Side-chain changes in a minibinder against an acyl-CoA thioesterase-like HotDog domain

The surface that the binder covers consists of an exposed β-strand and the helices and loops beside it. It belongs to the target, an acyl-CoA thioesterase-like N-terminal HotDog domain-containing protein from Alphaproteobacteria, and the binder is a 78-residue minibinder. All structures here are modeled, and every effect on binding is a computed estimate that no experiment has tested.

Target sequence: MSDDLLPTRGEQVQAFLGRTPFAQEIGMRCEVMGDEMTAIMPFQQKLIGNFTIQALHGGAIAAFLELTAMAQVYLVTEHLERPPRPINITIDYLRQGHAKDTFARATITKMGRRMCSVRAEAWQDERSKPVTSLLAHFKVSGD

Starting binder sequence: VENPYARITISVDDDGIPRVTIEFNEEVLDEFDGNVFVFVDIYEDDDGDEYVVVDEMVYIDEDGDFYVEPVREVAKIR

Predicted starting complex, target first:
């Protein structure tokens, strides 16, 4: 009975996203399987940044990737008392995003005592052809 | 480009890939619990020239209210 009251790490990630109004604004969802997750940003018309060619707003994709990276850190860091705080983010706009669902995954490339480095990629059709990639560094100290 | 929340750098690598780097102001981020985002778009004009536009910065306070700070910085890619 008492174990049913303790959130799993996956439930903590869902709660984090639920407390993040921008994640709800872009319709972000995630599917968590152990220490892995796949994030989904379903297409919405309001996400179009260039209506002439029906291309997704680059800011929406960047925010989606930032949130994906933060959620991945949160998923694998059991004792994190505060959300990971971004120090810097580098985004590469590799291909044009189109009017369709977008998916993302993040990988922790280095876990330090106070800092964490994360790579993330967003794709729409093929995982091997990402539309955008991100490298981020988060503060993860127990402060 | 600097604003109260971040330093934003726009560049293009040797392969022509647009890159945006955002360095967040840690003191401001603690106030907003990390809910500060920068909106960047890629534009192509009628002549086929491409641009990176830092359009706006969006932050969300603890009550869930959205605030938009226009930035409007543009760099030509081509």
């Amino acid at each position: 009975m008492s174990d049913d009251l303790l959130p799993t790490r996956g439930e903590q990630v869902q709660a984090f996203l639920g407390r993040t109004p921008f994640a709800q604004e872009i319709g972000m969802r995630c599917e968590v399987m152990g220490d892995e997750m796949t994030a989904i940003m379903p297409f919405q018309q309001k996400l179009i940044g260039n209506f002439t060619i029906q291309a997704l707003h680059g800011g929406a994709i960047a925010a989606f990737l930032e949130l994906t990276a933060m959620a991945q850190v949160y998923l694998v860091t059991e004792h994190l008392e505060r959300p990971p705080r971004p120090i810097n983010i580098t985004i590469d706009y590799l291909r044009q995003g189109h009017a369709k669902d977008t998916f993302a995954r993040a990988t922790i490339t280095k876990m330090g005592r106070r800092m964490c480095s994360v790579r993330a990629e967003a794709w729409q059709d093929e995982r091997s052809k990402p539309v955008t990639s991100l490298l981020a560094h988060f503060k993860v100290s127990g402060d | 480009v600097e604003n109260p929340y971040a330093r934003i750098t726009i560049s293009v690598d040797d392969d022509g890939i647009p890159r945006v780097t955002i360095e967040f102001n840690e003191e401001v981020l603690d106030e907003f619990d990390g809910n500060v985002f920068v909106f960047v778009d890629i534009y192509e004009d009628d002549d086929g020239d491409e641009y990176v536009v830092v359009d706006e910065m969006v932050y969300i306070d603890e009550d869930g209210d959205f605030y938009v700070e226009p930035v409007r910085e543009v760099a030509k890619i081509r």

In the starting model, the binder's second strand pairs through backbone hydrogen bonds with the target strand between I87 and Y93. Its third strand lies against target F22 and the helix bearing G59, A63, E66 and L67, while its first helix reaches target R85, P86 and K139. Each mutant is compared with its parent, the best design up to that point. Changes, written as F24E, always refer to the binder.

The first mutant combines F24E, D33L, F39N and F66E. In the binder, F24 of the second strand rests against target P86, I87 and I89, and loop residue D33 grazes target P83. F39 of the third strand covers target F22 and G59, and F66 of the fifth meets target P21, F22 and E25. Introducing these changes is predicted to decrease affinity greatly. The model finds no reliable placement for the binder, plausibly because polar groups replace aromatic rings on largely nonpolar surfaces.

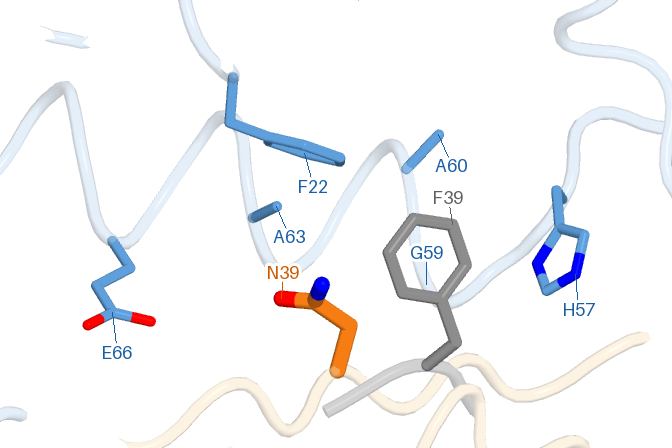
F39N overlaid on the parent's pose near target F22, G59 and A63, with the old side chain gray, the new one orange and target residues blue. In every panel, a dashed line is a polar contact in that particular model; the description keeps to bonds found in a majority of the models.

F39W and V40S alter neighbors on the third strand. Binder F39 lies on target F22 and G59, while V40 shares a backbone hydrogen bond with target G59 and leans on target Y93. With these changes, affinity will probably increase, and the mutant becomes the parent. W39 keeps the old contacts, extends to target A60 and H57, and hydrogen-bonds to the latter. S40 retains the bond to target G59 and adds hydrogen bonding to Y93, although binder V20 loses touch with that tyrosine. A broader ring and a small hydroxyl seem to suit this partly polar surface, but their contributions cannot be separated.

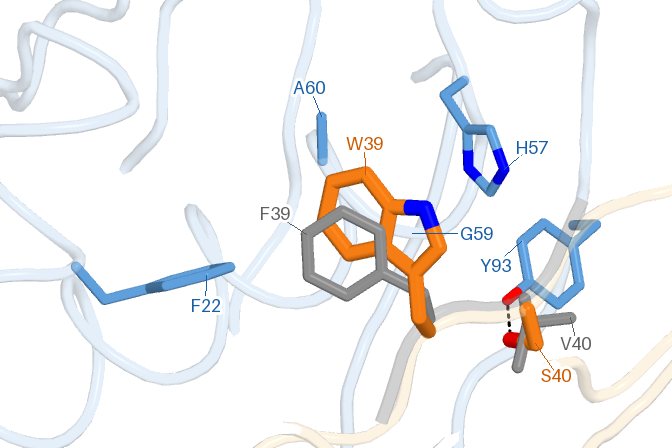
F39W and V40S with target F22, H57, G59, A60 and Y93.

Another mutant carries I17M, R19H, V20R and W39H. On the binder's second strand, I17 contacts target D92 and L94, R19 lies against target T90 and forms a salt bridge with D92, and V20 pairs with the backbone of target I91. W39 spans target F22, H57, G59 and A60. Predicted binding comes out far weaker than for the parent, and no dependable complex emerges. Histidine is shorter than arginine, usually uncharged and much smaller than tryptophan, so both the salt bridge and the broad ring contact may suffer.

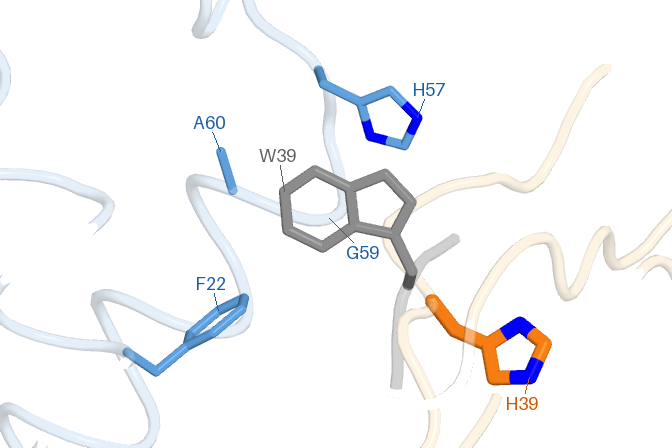
W39H overlaid on the parent's pose beside target F22, H57, G59 and A60.

P4E changes a binder loop residue with no lasting target contact, and F66M replaces the ring against target P21 and F22. Introducing them leaves predicted affinity about unchanged, so the parent stays. E4 remains clear of the target, and M66 keeps target F22 while losing P21. A flexible nonpolar chain apparently suffices at position 66.

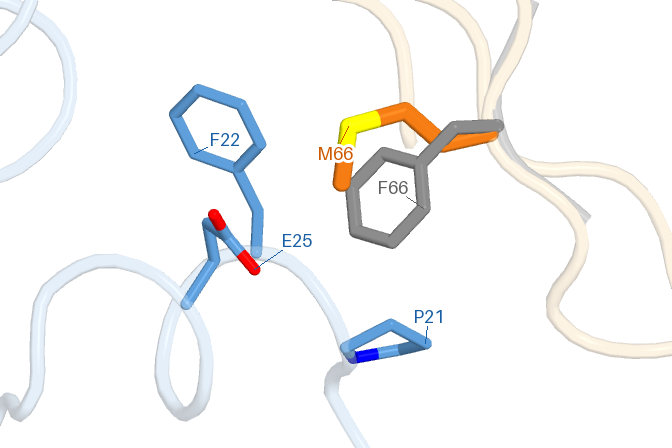
F66M near target P21, F22 and E25.

D41G is paired with G64P. Binder D41, on the third strand, contacts target H57 and G58 and hydrogen-bonds to the G58 backbone, whereas G64, on the fifth, only brushes target P21. In this case affinity will probably stay put, and neither change is kept. G41 makes only faint contacts and P64 no steady ones. Binder W39 loses its bond to target H57, and I60 leaves target P21 and F22. These losses may be offset as binder V20 regains target Y93 and binder L29 and F32 form backbone hydrogen bonds to target R85.

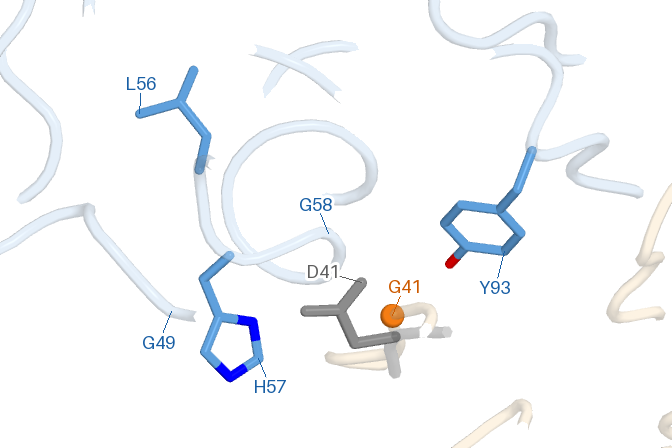
D41G with target L56, H57, G58 and Y93.

D41S replaces the same aspartate beside target H57 and G58, together with D55Y at a fourth-strand position that skims H57. Modeled binding comes out weaker than for the parent. Y55 now presses against target H57, and S41 scarcely reaches target G58. Binder W39 loses its bond to H57, and F37 loses contact with target A63. The bulky tyrosine may disturb the third strand's fit, though it is not tested alone.

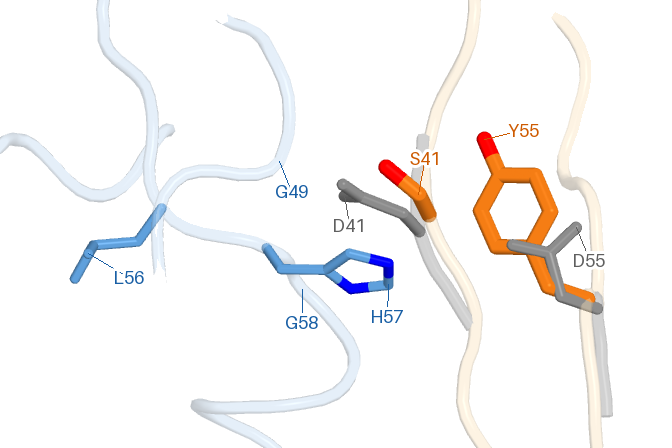
D41S and D55Y near target L56, H57 and G58.

E26W removes a salt bridge between the binder's first helix and target K139, and F37I replaces a third-strand ring lying among target F22, A63, E66 and L67. Introducing the pair leaves computed affinity about where it was, and the parent is retained. W26 settles against target R85 and P86 and hydrogen-bonds to the P86 backbone, perhaps compensating for the salt bridge. I37 preserves the ring's partners, suggesting that aromaticity is dispensable here, although binder I60 loses target P21 and F22.

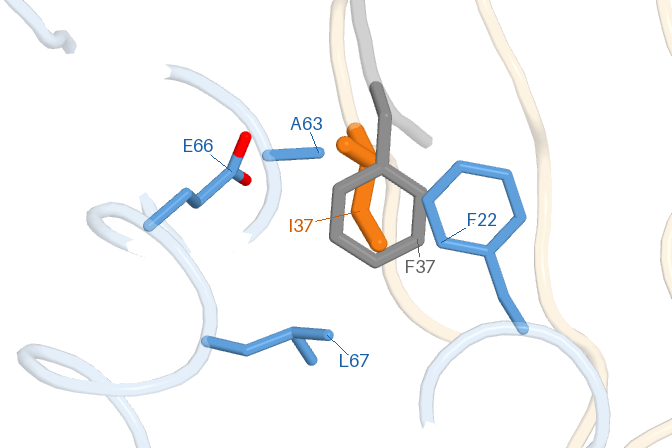
F37I among target F22, A63, E66 and L67.

I22G and D30E follow. Binder I22, on the second strand, meets target I89 through both its backbone and its side chain, and D30, in the first helix, forms a salt bridge with target R85. With these changes, affinity will probably fall sharply. The binder's position becomes uncertain in the model. Glutamate preserves the charge, so the likelier cause is glycine, which removes the side chain and favors a strand much less than isoleucine does.

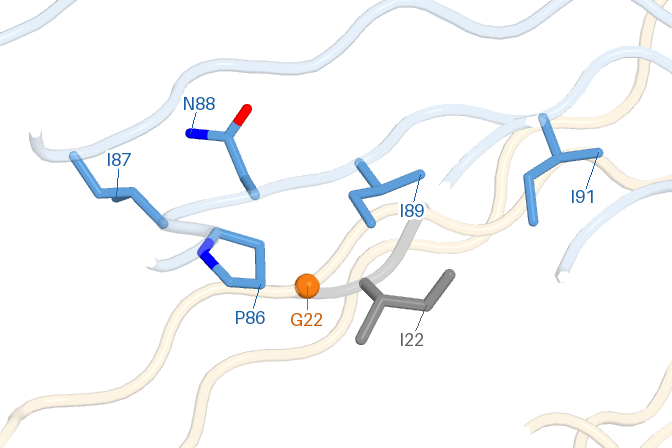
I22G overlaid on the parent's pose near target I87, I89 and I91.

D30E appears again with I17N, F24H and V38M. Besides the D30 salt bridge to target R85, these affect the contacts of binder I17 with target D92 and L94, of F24 with target P86, I87 and I89, and, marginally, of third-strand V38 with target G59. Predicted binding comes out far weaker than for the parent, without a trustworthy pose. More polar residues at both ends of the pairing strand may weaken its nonpolar anchoring.

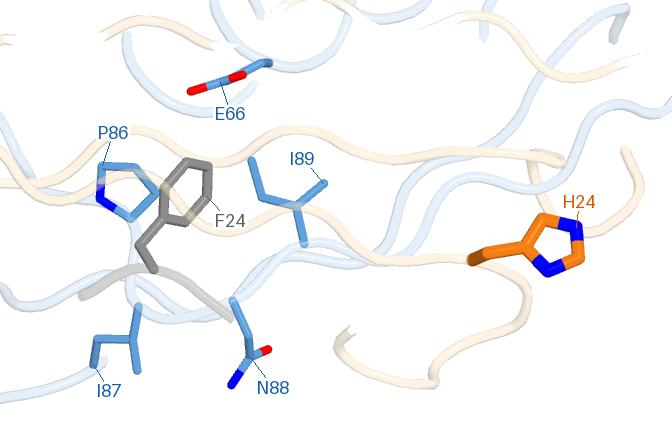
F24H overlaid on the parent's pose beside target P86, I87, N88 and I89.

The next mutant combines F24R, D30W, W39Y and F66W. In the parent, F24 covers target P86, I87 and I89, D30 pairs with target R85, W39 spans target F22, H57, G59 and A60, and F66 meets target P21 and F22. Introducing these changes is expected to decrease affinity greatly. No convincing complex is obtained. A charge on the nonpolar patch, a lost salt bridge and two resized rings could each contribute.

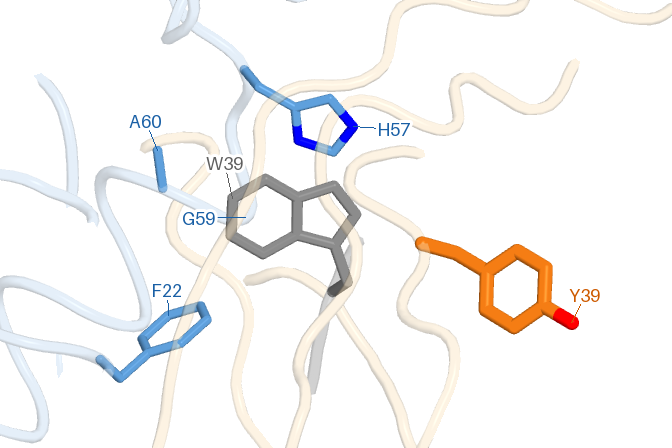
W39Y overlaid on the parent's pose with target F22, H57, G59 and A60.

T21N changes a second-strand residue in light contact with target I89 and T90, and F37N replaces the ring among target F22, A63, E66 and L67. In the event of both changes, affinity will probably decrease. N21 hydrogen-bonds to target T90, binder P18 gains contact with target Y93, and L29 gains a backbone bond to target R85. However, N37 retains only target F22, and binder W39 loses its bond to target H57. Asparagine is probably too short and polar to cover the helix as phenylalanine or isoleucine does.

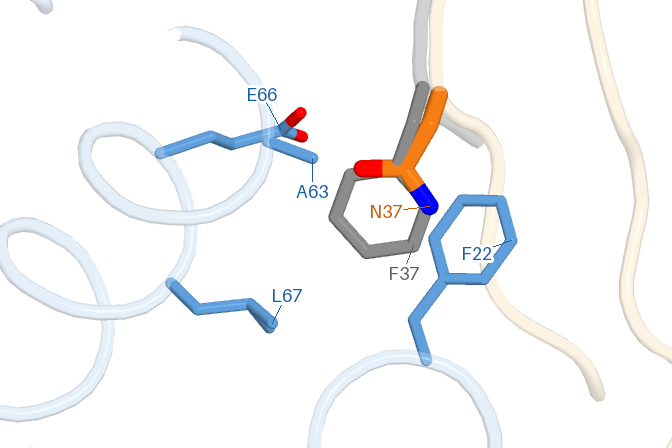
F37N beside target F22, A63, E66 and L67.

P18L alters a second-strand residue whose backbone pairs with target Y93, and D30S removes the carboxylate that meets target R85. Computed binding comes out weaker than for the parent. L18 keeps the pairing and adds side-chain contact with target Y93, while S30 and binder F32 form backbone bonds to target R85. The binder shifts, and its F66 leaves target F22. The new contacts apparently do not repay the lost salt bridge and altered seating.

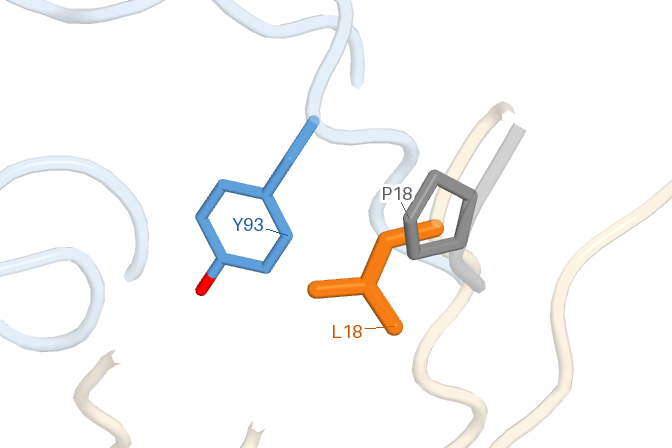
P18L beside target Y93.

I22V, L29M, D41S and V58I are made together. Binder I22 pairs with and rests against target I89, L29 of the first helix contacts target P86, D41 engages target H57 and G58, and V58 of the fourth strand grazes target F22. Introducing these changes is predicted to increase affinity greatly, and all four pass into the new parent. V22 keeps the backbone pairing but loses the side-chain contact, M29 stays on target P86, S41 makes only light contacts, and I58 has no steady partner. Binder E26 loses its salt bridge to target K139, and F66 leaves target F22. The contacts do not explain the gain. D41S also occurs in a mutant predicted to be weaker, so it cannot simply be credited.

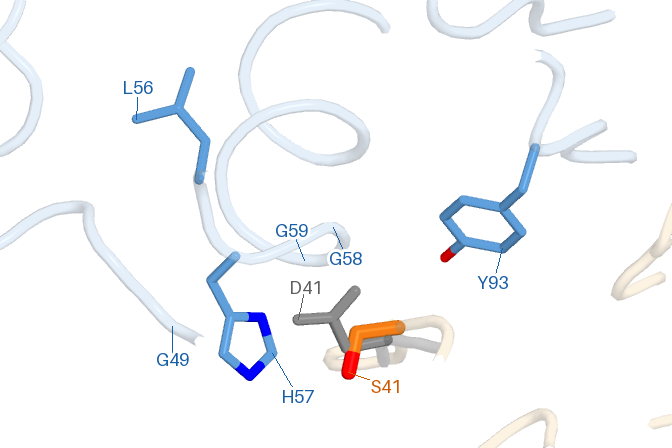
D41S near target H57, G58, G59 and Y93.

D30Y and W39L are applied to this parent, in which D30 forms a salt bridge with target K139 and a backbone bond to target R82, and W39 still spans target F22, H57, G59 and A60. With this pair, affinity will probably drop steeply. The model cannot place the binder with confidence. Tyrosine lacks the charge, and leucine lacks tryptophan's breadth and hydrogen-bond donor, so either could be responsible.

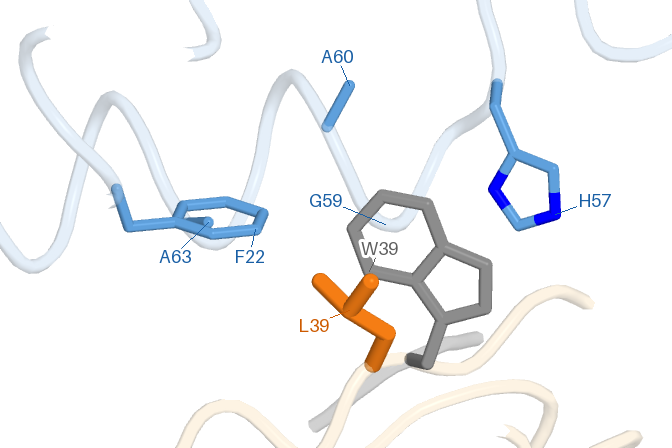
W39L overlaid on the parent's pose near target F22, H57, G59 and A60.

Another combination is T21L, D30Q, V36R and I42N. Binder T21 brushes target I89 and T90, and D30 engages target R82 and K139. On the third strand, V36 just reaches target E66 and I42 lies against target Y93. Predicted binding comes out far weaker than for the parent, and the pose is unresolved. Neutralizing position 30 and placing a polar residue against the target tyrosine are plausible causes, neither of them isolated.

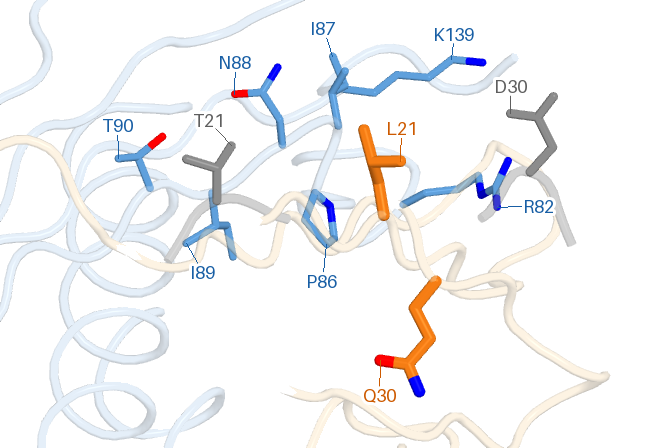
D30Q and T21L overlaid on the parent's pose with target R82, I89, T90 and K139.

F37L replaces the ring among target F22, A63, E66 and L67, and D55N neutralizes the residue at the margin of target H57. Introducing them is predicted to decrease affinity greatly, and no reliable binding mode remains. The parent's contacts do not readily explain this, since isoleucine was tolerated at position 37 in an earlier parent. Leucine's different branching may matter, or D55 may contribute more than its faint contact suggests, as both mutants that replace it fare worse.

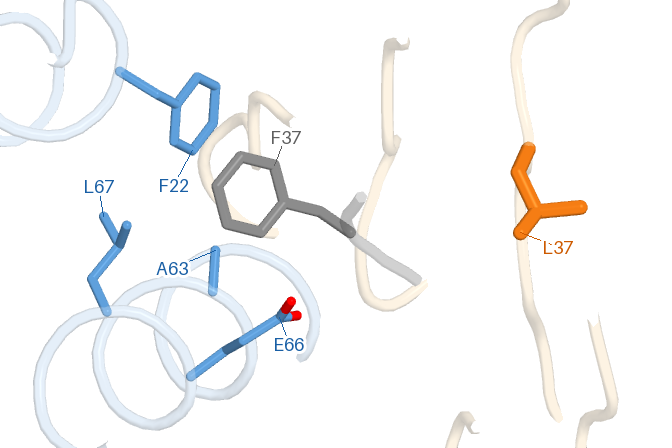
F37L overlaid on the parent's pose among target F22, A63, E66 and L67.

D13T changes a first-strand aspartate close to the like-charged target D92, and V68F changes a fifth-strand residue with no steady target contact. With these changes, affinity will probably increase, and both are carried forward. Neither new residue makes a lasting contact with the target, but binder P18 now rests against target Y93 and F66 returns to target F22. Relief of charge repulsion is a reasonable explanation, although F68 could also help by adjusting the binder's own packing.

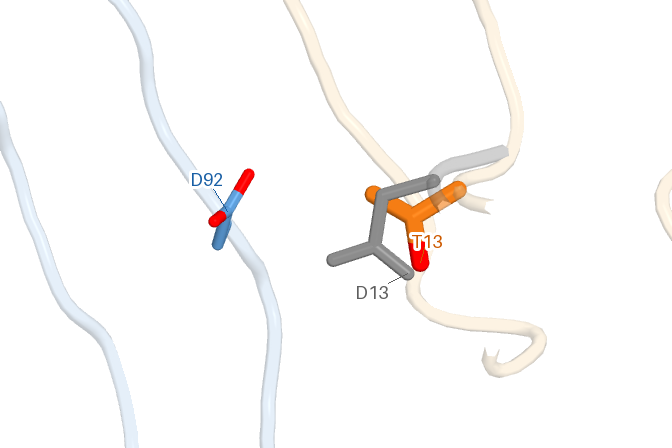
D13T near target D92.

E23L and F24M alter the end of the second strand. Binder E23 lightly touches target I87 and N88, while F24 covers target P86 through I89 and pairs with the I87 backbone. Modeled binding comes out weaker than for the parent, which is retained. L23 gains contact with target I87, and binder M29 spreads to target R85, I87 and K139. M24 keeps target P86 and I87, including the backbone bond, but loses N88 and I89, and binder P18 leaves target Y93. Methionine probably covers this patch less completely than the flat ring.

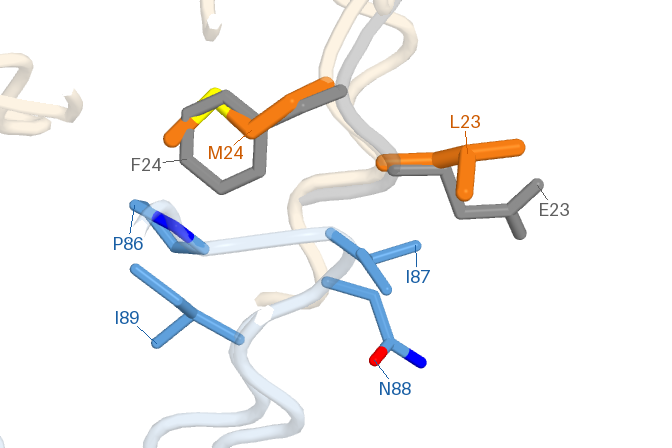
F24M and E23L with target P86, I87, N88 and I89.

The best design overall carries D13T, I22V, L29M, F39W, V40S, D41S, V58I and V68F. Its interface is modeled with confidence, and it is predicted to bind far more strongly than the starting design.

Final binder sequence: VENPYARITISVTDDGIPRVTVEFNEEVMDEFDGNVFVWSSIYEDDDGDEYVVVDEMIYIDEDGDFYFEPVREVAKIR

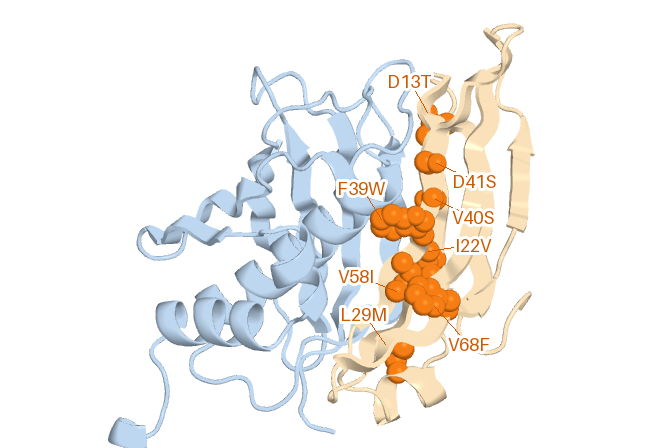
The final complex, with the target pale blue, the binder pale orange and the side chains that differ from the start as orange spheres.

The predictions favor a binder that pairs its backbone with target I87, I89, I91 and Y93 through positions 24, 22, 20 and 18. Along that strand they favor phenylalanine at 24, a β-branched residue such as valine at 22, a nonpolar residue at 17, and arginine at 19 opposite target D92. On the third strand, they favor phenylalanine or isoleucine at 37 against the target helix, tryptophan at 39 between target F22 and H57, and serine at 40 with isoleucine at 42 beside target Y93. Aspartate at 30 suits the basic patch of target R82, R85 and K139, while nonpolar residues at 29, 60 and 66 cover target P86, P21 and F22. Position 41 appears not to need its carboxylate.

The predictions disfavor glycine within the pairing strand, polar replacements at 24 and 37, smaller side chains at 39, replacement of binder D30 or D55, and probably an acidic residue at 13 facing target D92. Because every mutant combines changes, these preferences remain inferences about individual positions.